Student: What is the target, and where is its site?

Tutor: It is TsaE, a tRNA threonylcarbamoyladenosine biosynthesis protein from a Legionellales bacterium. The site spans an N-terminal strand, a loop and the following helix.

Student: The target sequence is: MTNTTYYVPDSDAMEALGASLVNACQTGSKVIFLYGNLGAGKTTLVRGFLRALGFKGSVKSPTFTVVESYEVNHQLIHHFDLYRLNDPEELEQLGIRDYLDEGNICFFEWPEKTQNNLPSPHLSCYIEILKNGRNVRIVNRPLA

The starting binder, a nanobody, is: EVQLVESGGGLVQAGGSLRLSCVASGITISNRFLAWYRQPPGNERDWVATIIDGYIQYADSVKGRFTVSRDNAKNTLYLQMNSLEPEDTATYYCWDGQSGIWGQGTLVTVSS

Predicted complex (target, then binder):
């Protein structure tokens, strides 16, 4: 397991950090967990990732829809916000297992809401709000 | 100890060019999360550009005019600034995203 910490002074730097994940997601398991309080920058990180692939539209957290899906450069990306989830059964009703099929990239905001209903992530990003920016710790699962 | 030292600032006429250098010590800059920022006189610090690994992103106001590069052999990050405008007048700072360290800055003045 590898662990890298970044100090991110603003949203532009957070988007750049998100964009850097594109190369890391080119092969293998593509499940990314995003931890952090409201306003920490989870969606900003996802926006940076999508912009790096060429997405031009608005990127907002799918708090009400639970999932928003994007197809960019023949890549499917699913962005989940689990904040409003009350019961693990809601994930099964959404058909979450189909989203987790091979080849898709899945970002999960608030993954702790699911307890143990998600697979192990390939990447976990822990975003902590600081006085003058953010601390982002990225934990990579070693390749098997 | 991480240190970043900017240089290359000065007075230049509008339409001119400058190249800023940020020499790093205590780290190896290859594949590192680095950025350029600027602080116009009397204003807050603005983001200019970021490089992390192979990815580079620019602020809209400088895109197409400024280019970031790094020379791993000299452990130096560059900012090539072309077609300079008076609005580019600022103190330019180099920043390392892994240590959180800022350089001391180098002043760029663009006269009309």
């Amino acid at each position: 397991m590898t662990n890298t910490t970044y100090y991110v002074p603003d949203s532009d730097a957070m988007e750049a950090l998100g964009a850097s994940l594109v190369n890391a997601c080119q092969t293998g398991s593509k499940v990314i967990f995003l931890y952090g309080n409201l306003g920490a920058g989870k969606t900003t990180l996802v926006r940076g990732f999508l912009r790096a692939l060429g997405f031009k539209g608005s990127v907002k957290s799918p708090t009400f829809t639970v999932v928003e899906s994007y197809e960019v450069n023949h890549q499917l990306i699913h962005h989940f916000d689990l904040y409003r989830l009350n019961d693990p059964e809601e994930l099964e009703q959404l058909g979450i297992r189909d989203y987790l099929d091979e080849g898709n990239i899945c970002f999960f905001e608030w993954p702790e809401k699911t307890q143990n209903n998600l697979p192990s992530p390939h990447l976990s990003c822990y975003i902590e709000i600081l006085k003058n920016g953010r601390n982002v710790r990225i934990v990579n699962r070693p390749l098997a | 100890e991480v240190q970043l030292v900017e240089s290359g600032g000065g007075l230049v006429q509008a339409g001119g060019s400058l190249r800023l250098s940020c020499v790093a010590s205590g780290i190896t800059i290859s594949n590192r999360f680095l950025a350029w920022y600027r602080q116009p006189p009397g204003n807050e610090r603005d983001w200019v550009a970021t490089i992390i690994d192979g990815y580079i992103q620019y602020a809209d106001s400088v895109k197409g005019r400024f280019t970031v590069s790094r020379d791993n052999a000299k452990n130096t990050l560059y900012l090539q600034m072309n077609s300079l405008e008076p609005e580019d007048t600022a103190t330019y700072y180099c920043w390392d995203g892994q240590s959180g360290i800022w350089g001391q800055g180098t002043l760029v003045t663009v006269s009309s």

How should I read the results?

Tutor: All structures and binding outcomes here are computed estimates, and none is measured. Numbering runs sequentially along each chain, without an antibody scheme. Each step mutates the running best binder and is compared with it.

Student: How would binding shift with p.Tyr55Trp in CDR2?

Tutor: It would probably weaken greatly. Binder Tyr55 rests against target Ala19 and Ala52, whereas the tryptophan variant has no reliable pose. The larger ring may not fit, so tyrosine stays.

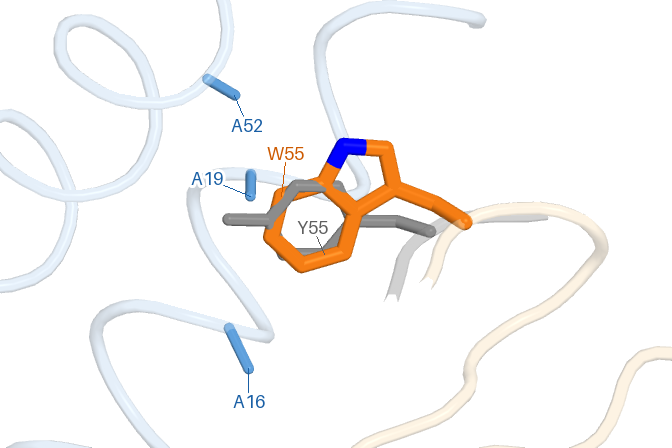
The p.Tyr55Trp mutation near target Ala16, Ala19 and Ala52, with the old side chain gray, the new one orange and target residues blue. Each close-up shows one of several predicted models, with close polar atoms joined by dashes; the description keeps to bonds found in a majority of the models.

Student: Is the effect of p.Phe33Trp in CDR1 positive, negative or null?

Tutor: Strongly negative, by prediction. Binder Phe33 touches target Tyr6 and Ala13, bridging strand and helix. Tryptophan leaves the complex uncertain, perhaps because that space is too narrow. It is dropped.

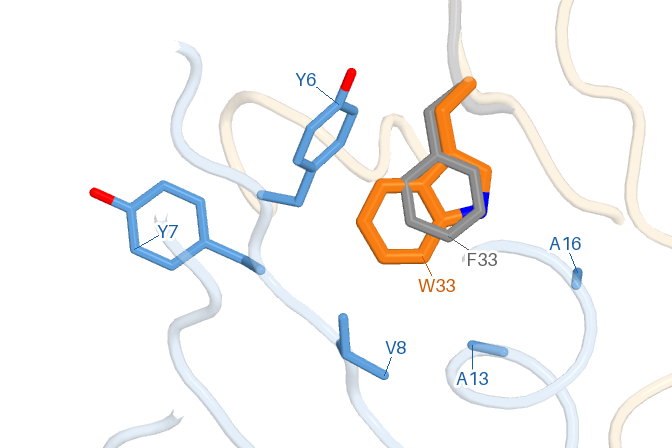
The p.Phe33Trp variant laid onto the earlier pose, near target Tyr6, Ala13 and Ala16.

Student: Take p.Tyr55Val and p.Gln57Arg in CDR2, with p.Gln98Pro and p.Gly100Ala in CDR3: good idea or bad?

Tutor: Bad idea; predicted binding drops sharply. Beforehand, binder Gln98 leans on target Tyr6, while Gln57 only skims the target helix and Gly100 its strand. Afterwards no pose is dependable, and no single mutation can be blamed. The set is discarded.

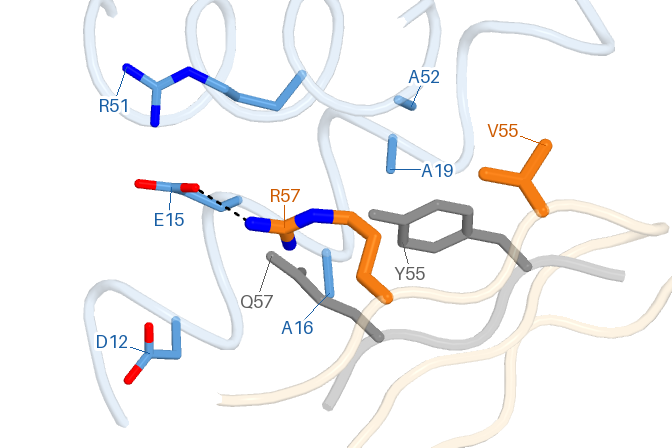
The p.Gln57Arg and p.Tyr55Val mutations near target Asp12, Glu15, Ala16 and Ala19.

Student: What would p.Thr50Ile, p.Ile52Leu, p.Gly97Phe and p.Gln98Trp do together?

Tutor: Binding would likely weaken greatly. In CDR2, binder Thr50 meets target Ala16, and Ile52 meets target Tyr6 and Ser20. In CDR3, Gly97 forms a backbone hydrogen bond with target Tyr7. The variant cannot be placed with confidence, possibly from too much added bulk, and is set aside.

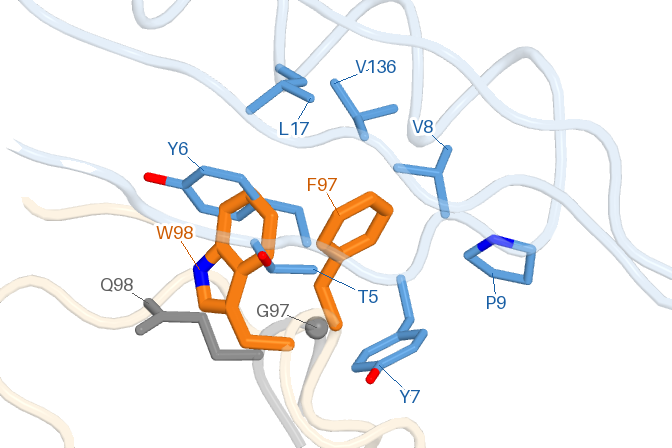
The p.Gln98Trp and p.Gly97Phe mutations laid onto the earlier pose, near target Thr5, Tyr6 and Tyr7.

Student: Is p.Thr50Ser alone positive, negative or null?

Tutor: Positive, as modelled, and it becomes the running best. Lacking threonine's methyl, binder Ser50 only grazes target Ala16. However, binder Phe33 now reaches Ala16, and Gln57 reaches target Ala19. The smaller residue may let its neighbours settle against the helix.

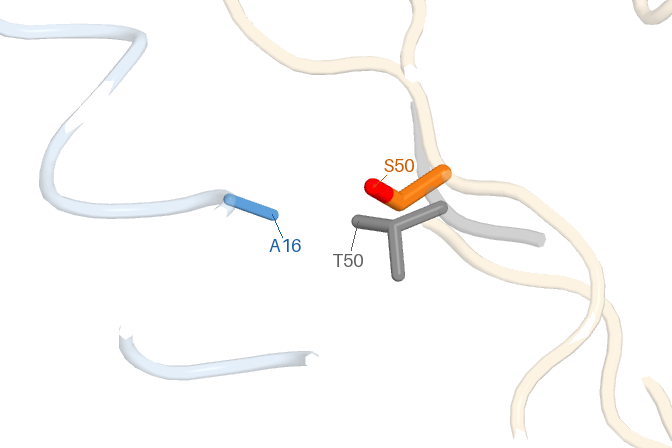
The p.Thr50Ser mutation beside target Ala16.

Student: And p.Tyr55Val by itself: good idea or bad?

Tutor: Good idea; predicted affinity rises, and valine is carried forward. In the Ser50 design, binder Tyr55 touches target Val22 and Asn23 and hydrogen-bonds to the latter's backbone. Valine instead sits on target Ala19 and Ser20. A compact nonpolar group seems to suit these small helix residues, despite the lost bond.

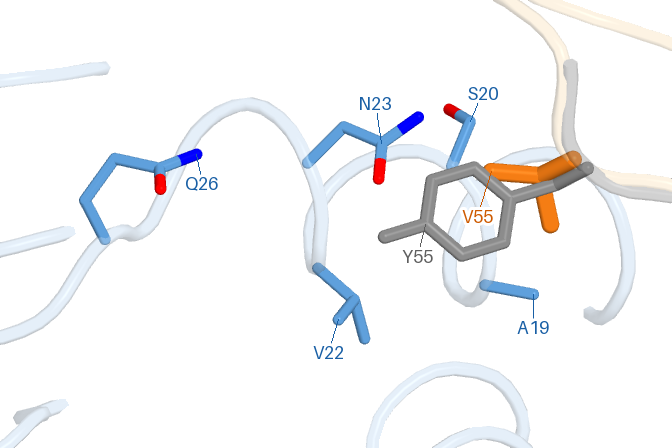
The p.Tyr55Val mutation near target Ala19, Ser20, Val22 and Asn23.

Student: How would binding respond to p.Phe33Leu, p.Val55Ser, p.Gly97Thr and p.Gly100His?

Tutor: It would probably fall steeply, so none is kept. The set alters binder Phe33 on target Tyr6, Ala13 and Ala16, Val55 on the helix and Gly97 on the strand. No trustworthy pose remains. Lost nonpolar packing may contribute, but the causes cannot be separated.

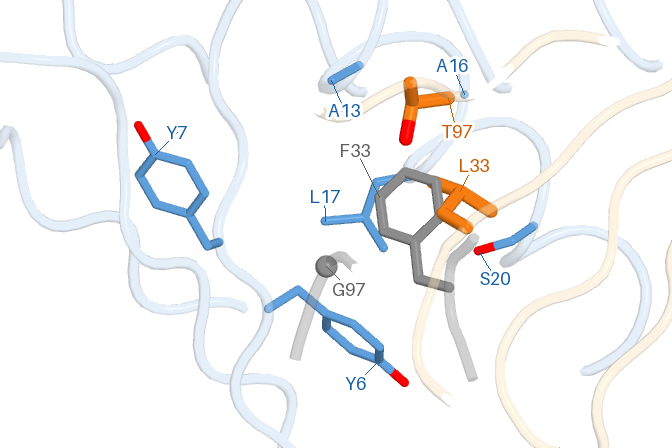
The p.Phe33Leu and p.Gly97Thr mutations near target Tyr6, Tyr7, Ala13 and Ala16.

Student: Is p.Gly97Ser positive, negative or null?

Tutor: Negative in the prediction, so glycine stays. Binder Ser97 keeps the backbone pairing with target Tyr7 and adds a hydrogen bond to that backbone. Yet binder framework Trp102 loses contact with target Pro9, which may outweigh the gain in this design.

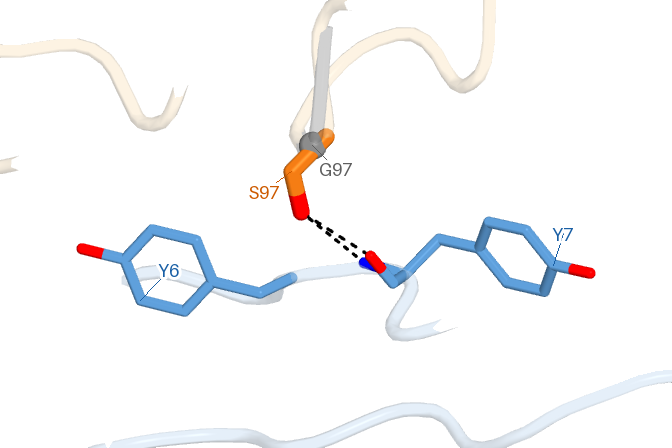
The p.Gly97Ser mutation beside target Tyr6 and Tyr7.

Student: What about p.Phe33Met: good idea or bad?

Tutor: Bad idea; computed binding drops, and phenylalanine stays. Methionine keeps target Tyr6 and Ala13 but misses Ala16. Binder Ile52 leaves target Tyr6 and picks up Ala16 and Leu17, while binder Gln57 also reaches Ala16. A flexible chain probably fills this space less well than a flat ring.

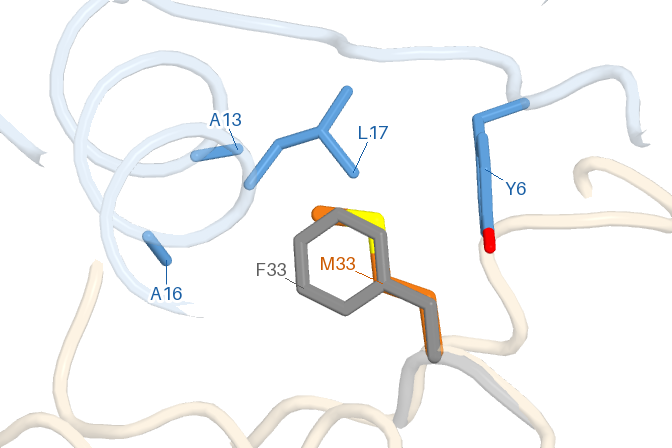
The p.Phe33Met mutation near target Tyr6, Ala13, Ala16 and Leu17.

Student: How would binding shift with p.Phe33Ala, p.Ser50Tyr, p.Asp53Glu and p.Gly100Arg?

Tutor: It would likely weaken greatly. The set removes the binder's Phe33 ring, enlarges Ser50 beside target Ala16 and changes Asp53, whose backbone hydrogen-bonds to target Asn23. No convincing pose emerges to separate these effects, and the running best stands.

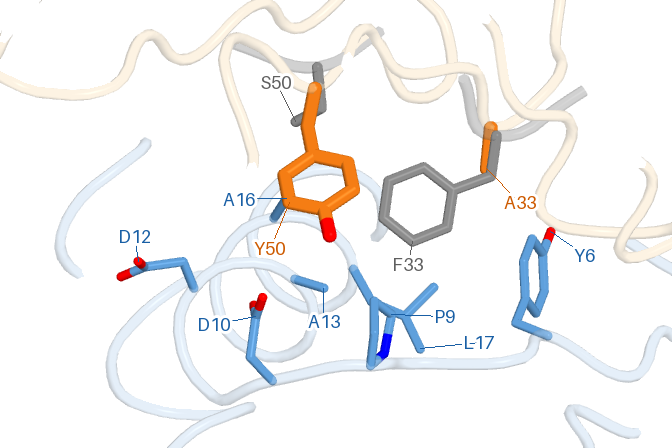
The p.Phe33Ala and p.Ser50Tyr mutations near target Tyr6, Asp12, Ala13 and Ala16.

Student: Is p.Trp95Met in CDR3 positive, negative or null?

Tutor: About null, by prediction, and it is not adopted here. Binder Trp95 covers target Tyr7 and Pro9; methionine keeps only Pro9. Binder Tyr37 gains Pro9 and Ile52 gains target Ala16 and Leu17, while binder Phe33 loses target Ala13 and Ala16, and Asp53 loses its hydrogen bond. These changes may cancel.

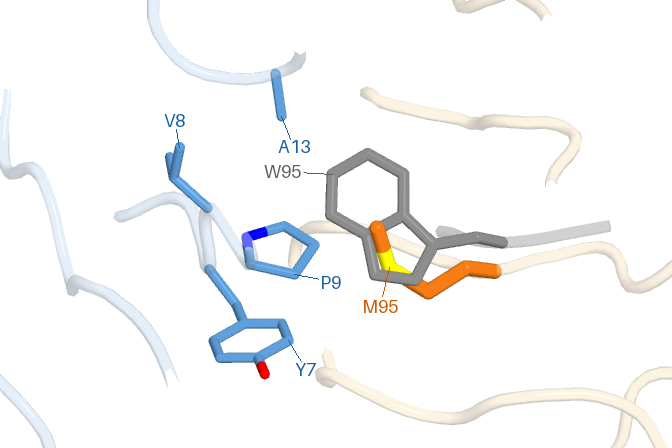
The p.Trp95Met mutation near target Tyr7, Val8 and Pro9.

Student: Then p.Gln57Val: good idea or bad?

Tutor: Neither, really; predicted binding holds steady, and the running best is unchanged. Binder Gln57 touches target Ala19, whereas valine touches Ala16. Trading one small helix contact for another seems to matter little.

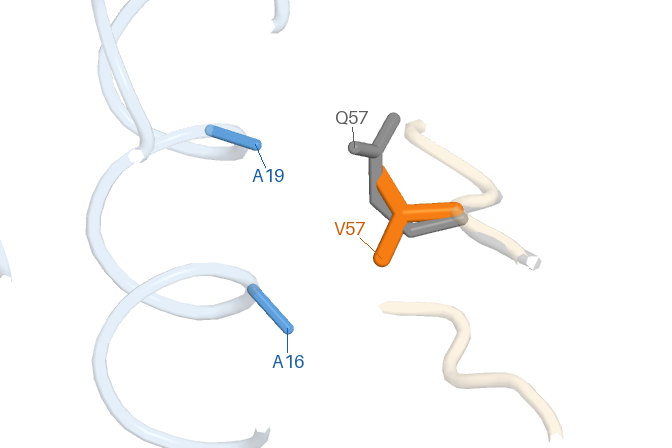
The p.Gln57Val mutation near target Ala16 and Ala19.

Student: What would p.Gly97Pro do?

Tutor: Binding would probably collapse, so it is dropped. Binder Gly97 pairs with the backbone of target Tyr7, but the proline variant has no credible pose. Proline lacks an amide hydrogen and restricts the backbone, either of which could spoil that pairing.

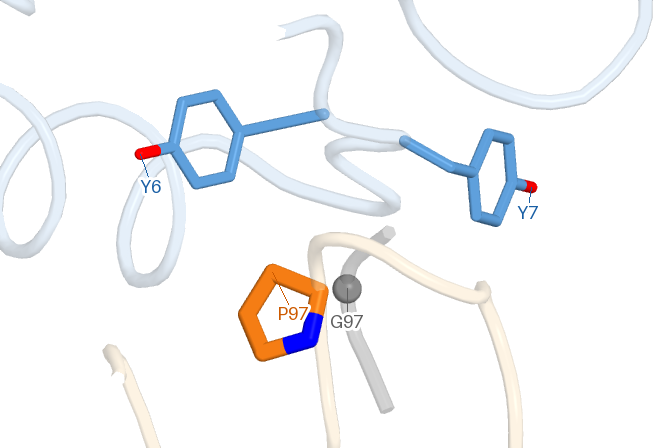
The p.Gly97Pro mutation beside target Tyr6 and Tyr7.

Student: Is p.Phe33Gly positive, negative or null?

Tutor: Strongly negative, as computed, and phenylalanine remains. Where the ring contacts target Tyr6, Ala13 and Ala16, glycine merely brushes Tyr6, and the binder shifts position. This suggests the ring anchors the pose.

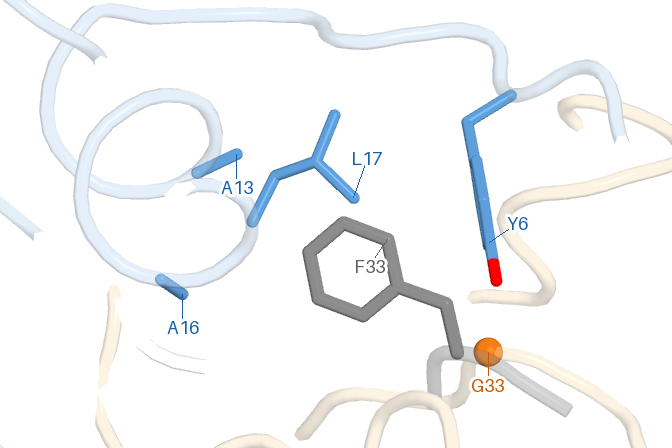
The p.Phe33Gly mutation near target Tyr6, Ala13, Ala16 and Leu17.

Student: Combining p.Gln57Val, p.Trp95Met, p.Gly97Ser and p.Gln98Asn: good idea or bad?

Tutor: Good idea; predicted affinity rises, and all four enter the running best. Binder Val57 takes target Ala16, Met95 holds target Pro9, and Asn98 keeps glutamine's contact with target Tyr6. Binder Ser97 makes both hydrogen bonds to target Tyr7 and now touches Tyr6 too. Singly, the first two are neutral and serine is unfavorable, while Asn98 is untested alone, so no one mutation earns the credit.

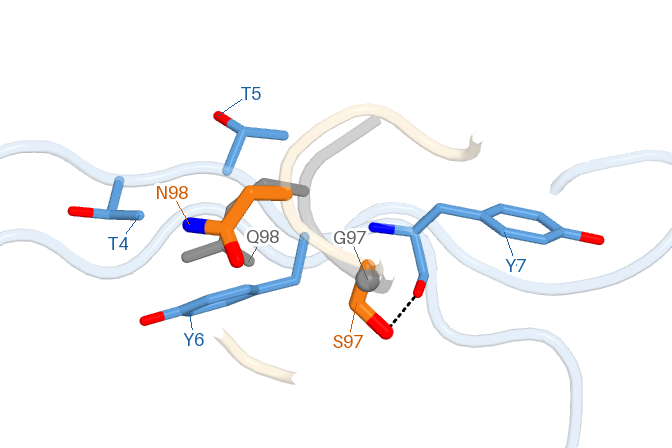
The p.Gly97Ser and p.Gln98Asn mutations near target Thr4, Thr5, Tyr6 and Tyr7.

Student: How would binding shift with p.Asn98Tyr?

Tutor: It would likely weaken greatly, so asparagine stays. Tyrosine keeps target Tyr6 and adds Thr4. However, binder Phe33 loses target Ala16, Ile52 trades target Tyr6 for Ala16, and Asp53 loses its bond to target Asn23. The large ring may push the binder out of alignment.

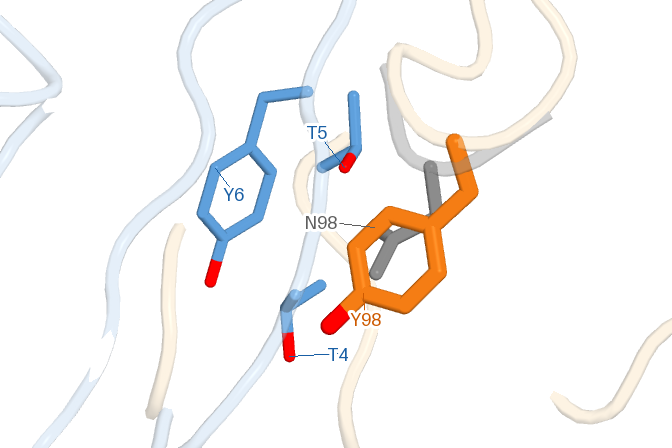
The p.Asn98Tyr mutation near target Thr4, Thr5 and Tyr6.

Student: Is p.Ser97Asn positive, negative or null?

Tutor: Essentially null in the model, and serine is retained. Asparagine preserves both hydrogen bonds to target Tyr7. It gives up target Tyr6, while binder Met95 gains Tyr7, apparently an even exchange.

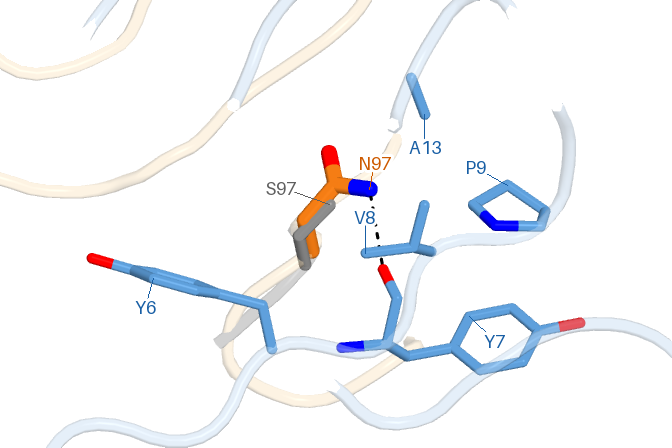
The p.Ser97Asn mutation near target Tyr6, Tyr7 and Val8.

Student: Which design is best overall?

Tutor: The one carrying p.Thr50Ser, p.Tyr55Val, p.Gln57Val, p.Trp95Met, p.Gly97Ser and p.Gln98Asn. It is predicted to bind far better than the start, with a confidently modelled interface.

Its sequence is: EVQLVESGGGLVQAGGSLRLSCVASGITISNRFLAWYRQPPGNERDWVASIIDGVIVYADSVKGRFTVSRDNAKNTLYLQMNSLEPEDTATYYCMDSNSGIWGQGTLVTVSS

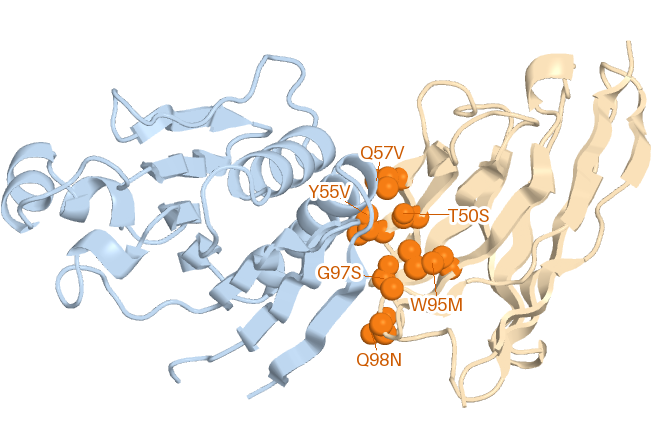
The final complex, with the target pale blue, the binder pale orange and side chains differing from the start as orange spheres.

Student: So what does this target want from a binder?

Tutor: The predictions favor phenylalanine at binder position 33, spanning target Tyr6, Ala13, Ala16 and Leu17. Along the helix, they favor small Ser50 and compact, nonpolar Val55, with binder Ile52 on target Tyr6 and Ser20, and the Asp53 backbone bonded to target Asn23. Position 57 accepts glutamine or valine.

At the strand, they favor backbone pairing between binder position 97 and target Tyr7. Serine or asparagine serves there in the final setting, beside a modest polar residue at 98. Binder Met95, Trp102 and Tyr37 surround target Pro9, Tyr37 hydrogen-bonds to target Asp10, and binder Trp47 meets target Asp12, though those framework residues are never varied.

The predictions argue against tryptophan at 33 or 55, shrinking Phe33, proline at 97 and tyrosine at 98. They favor no added contact that comes at the cost of the packing around it.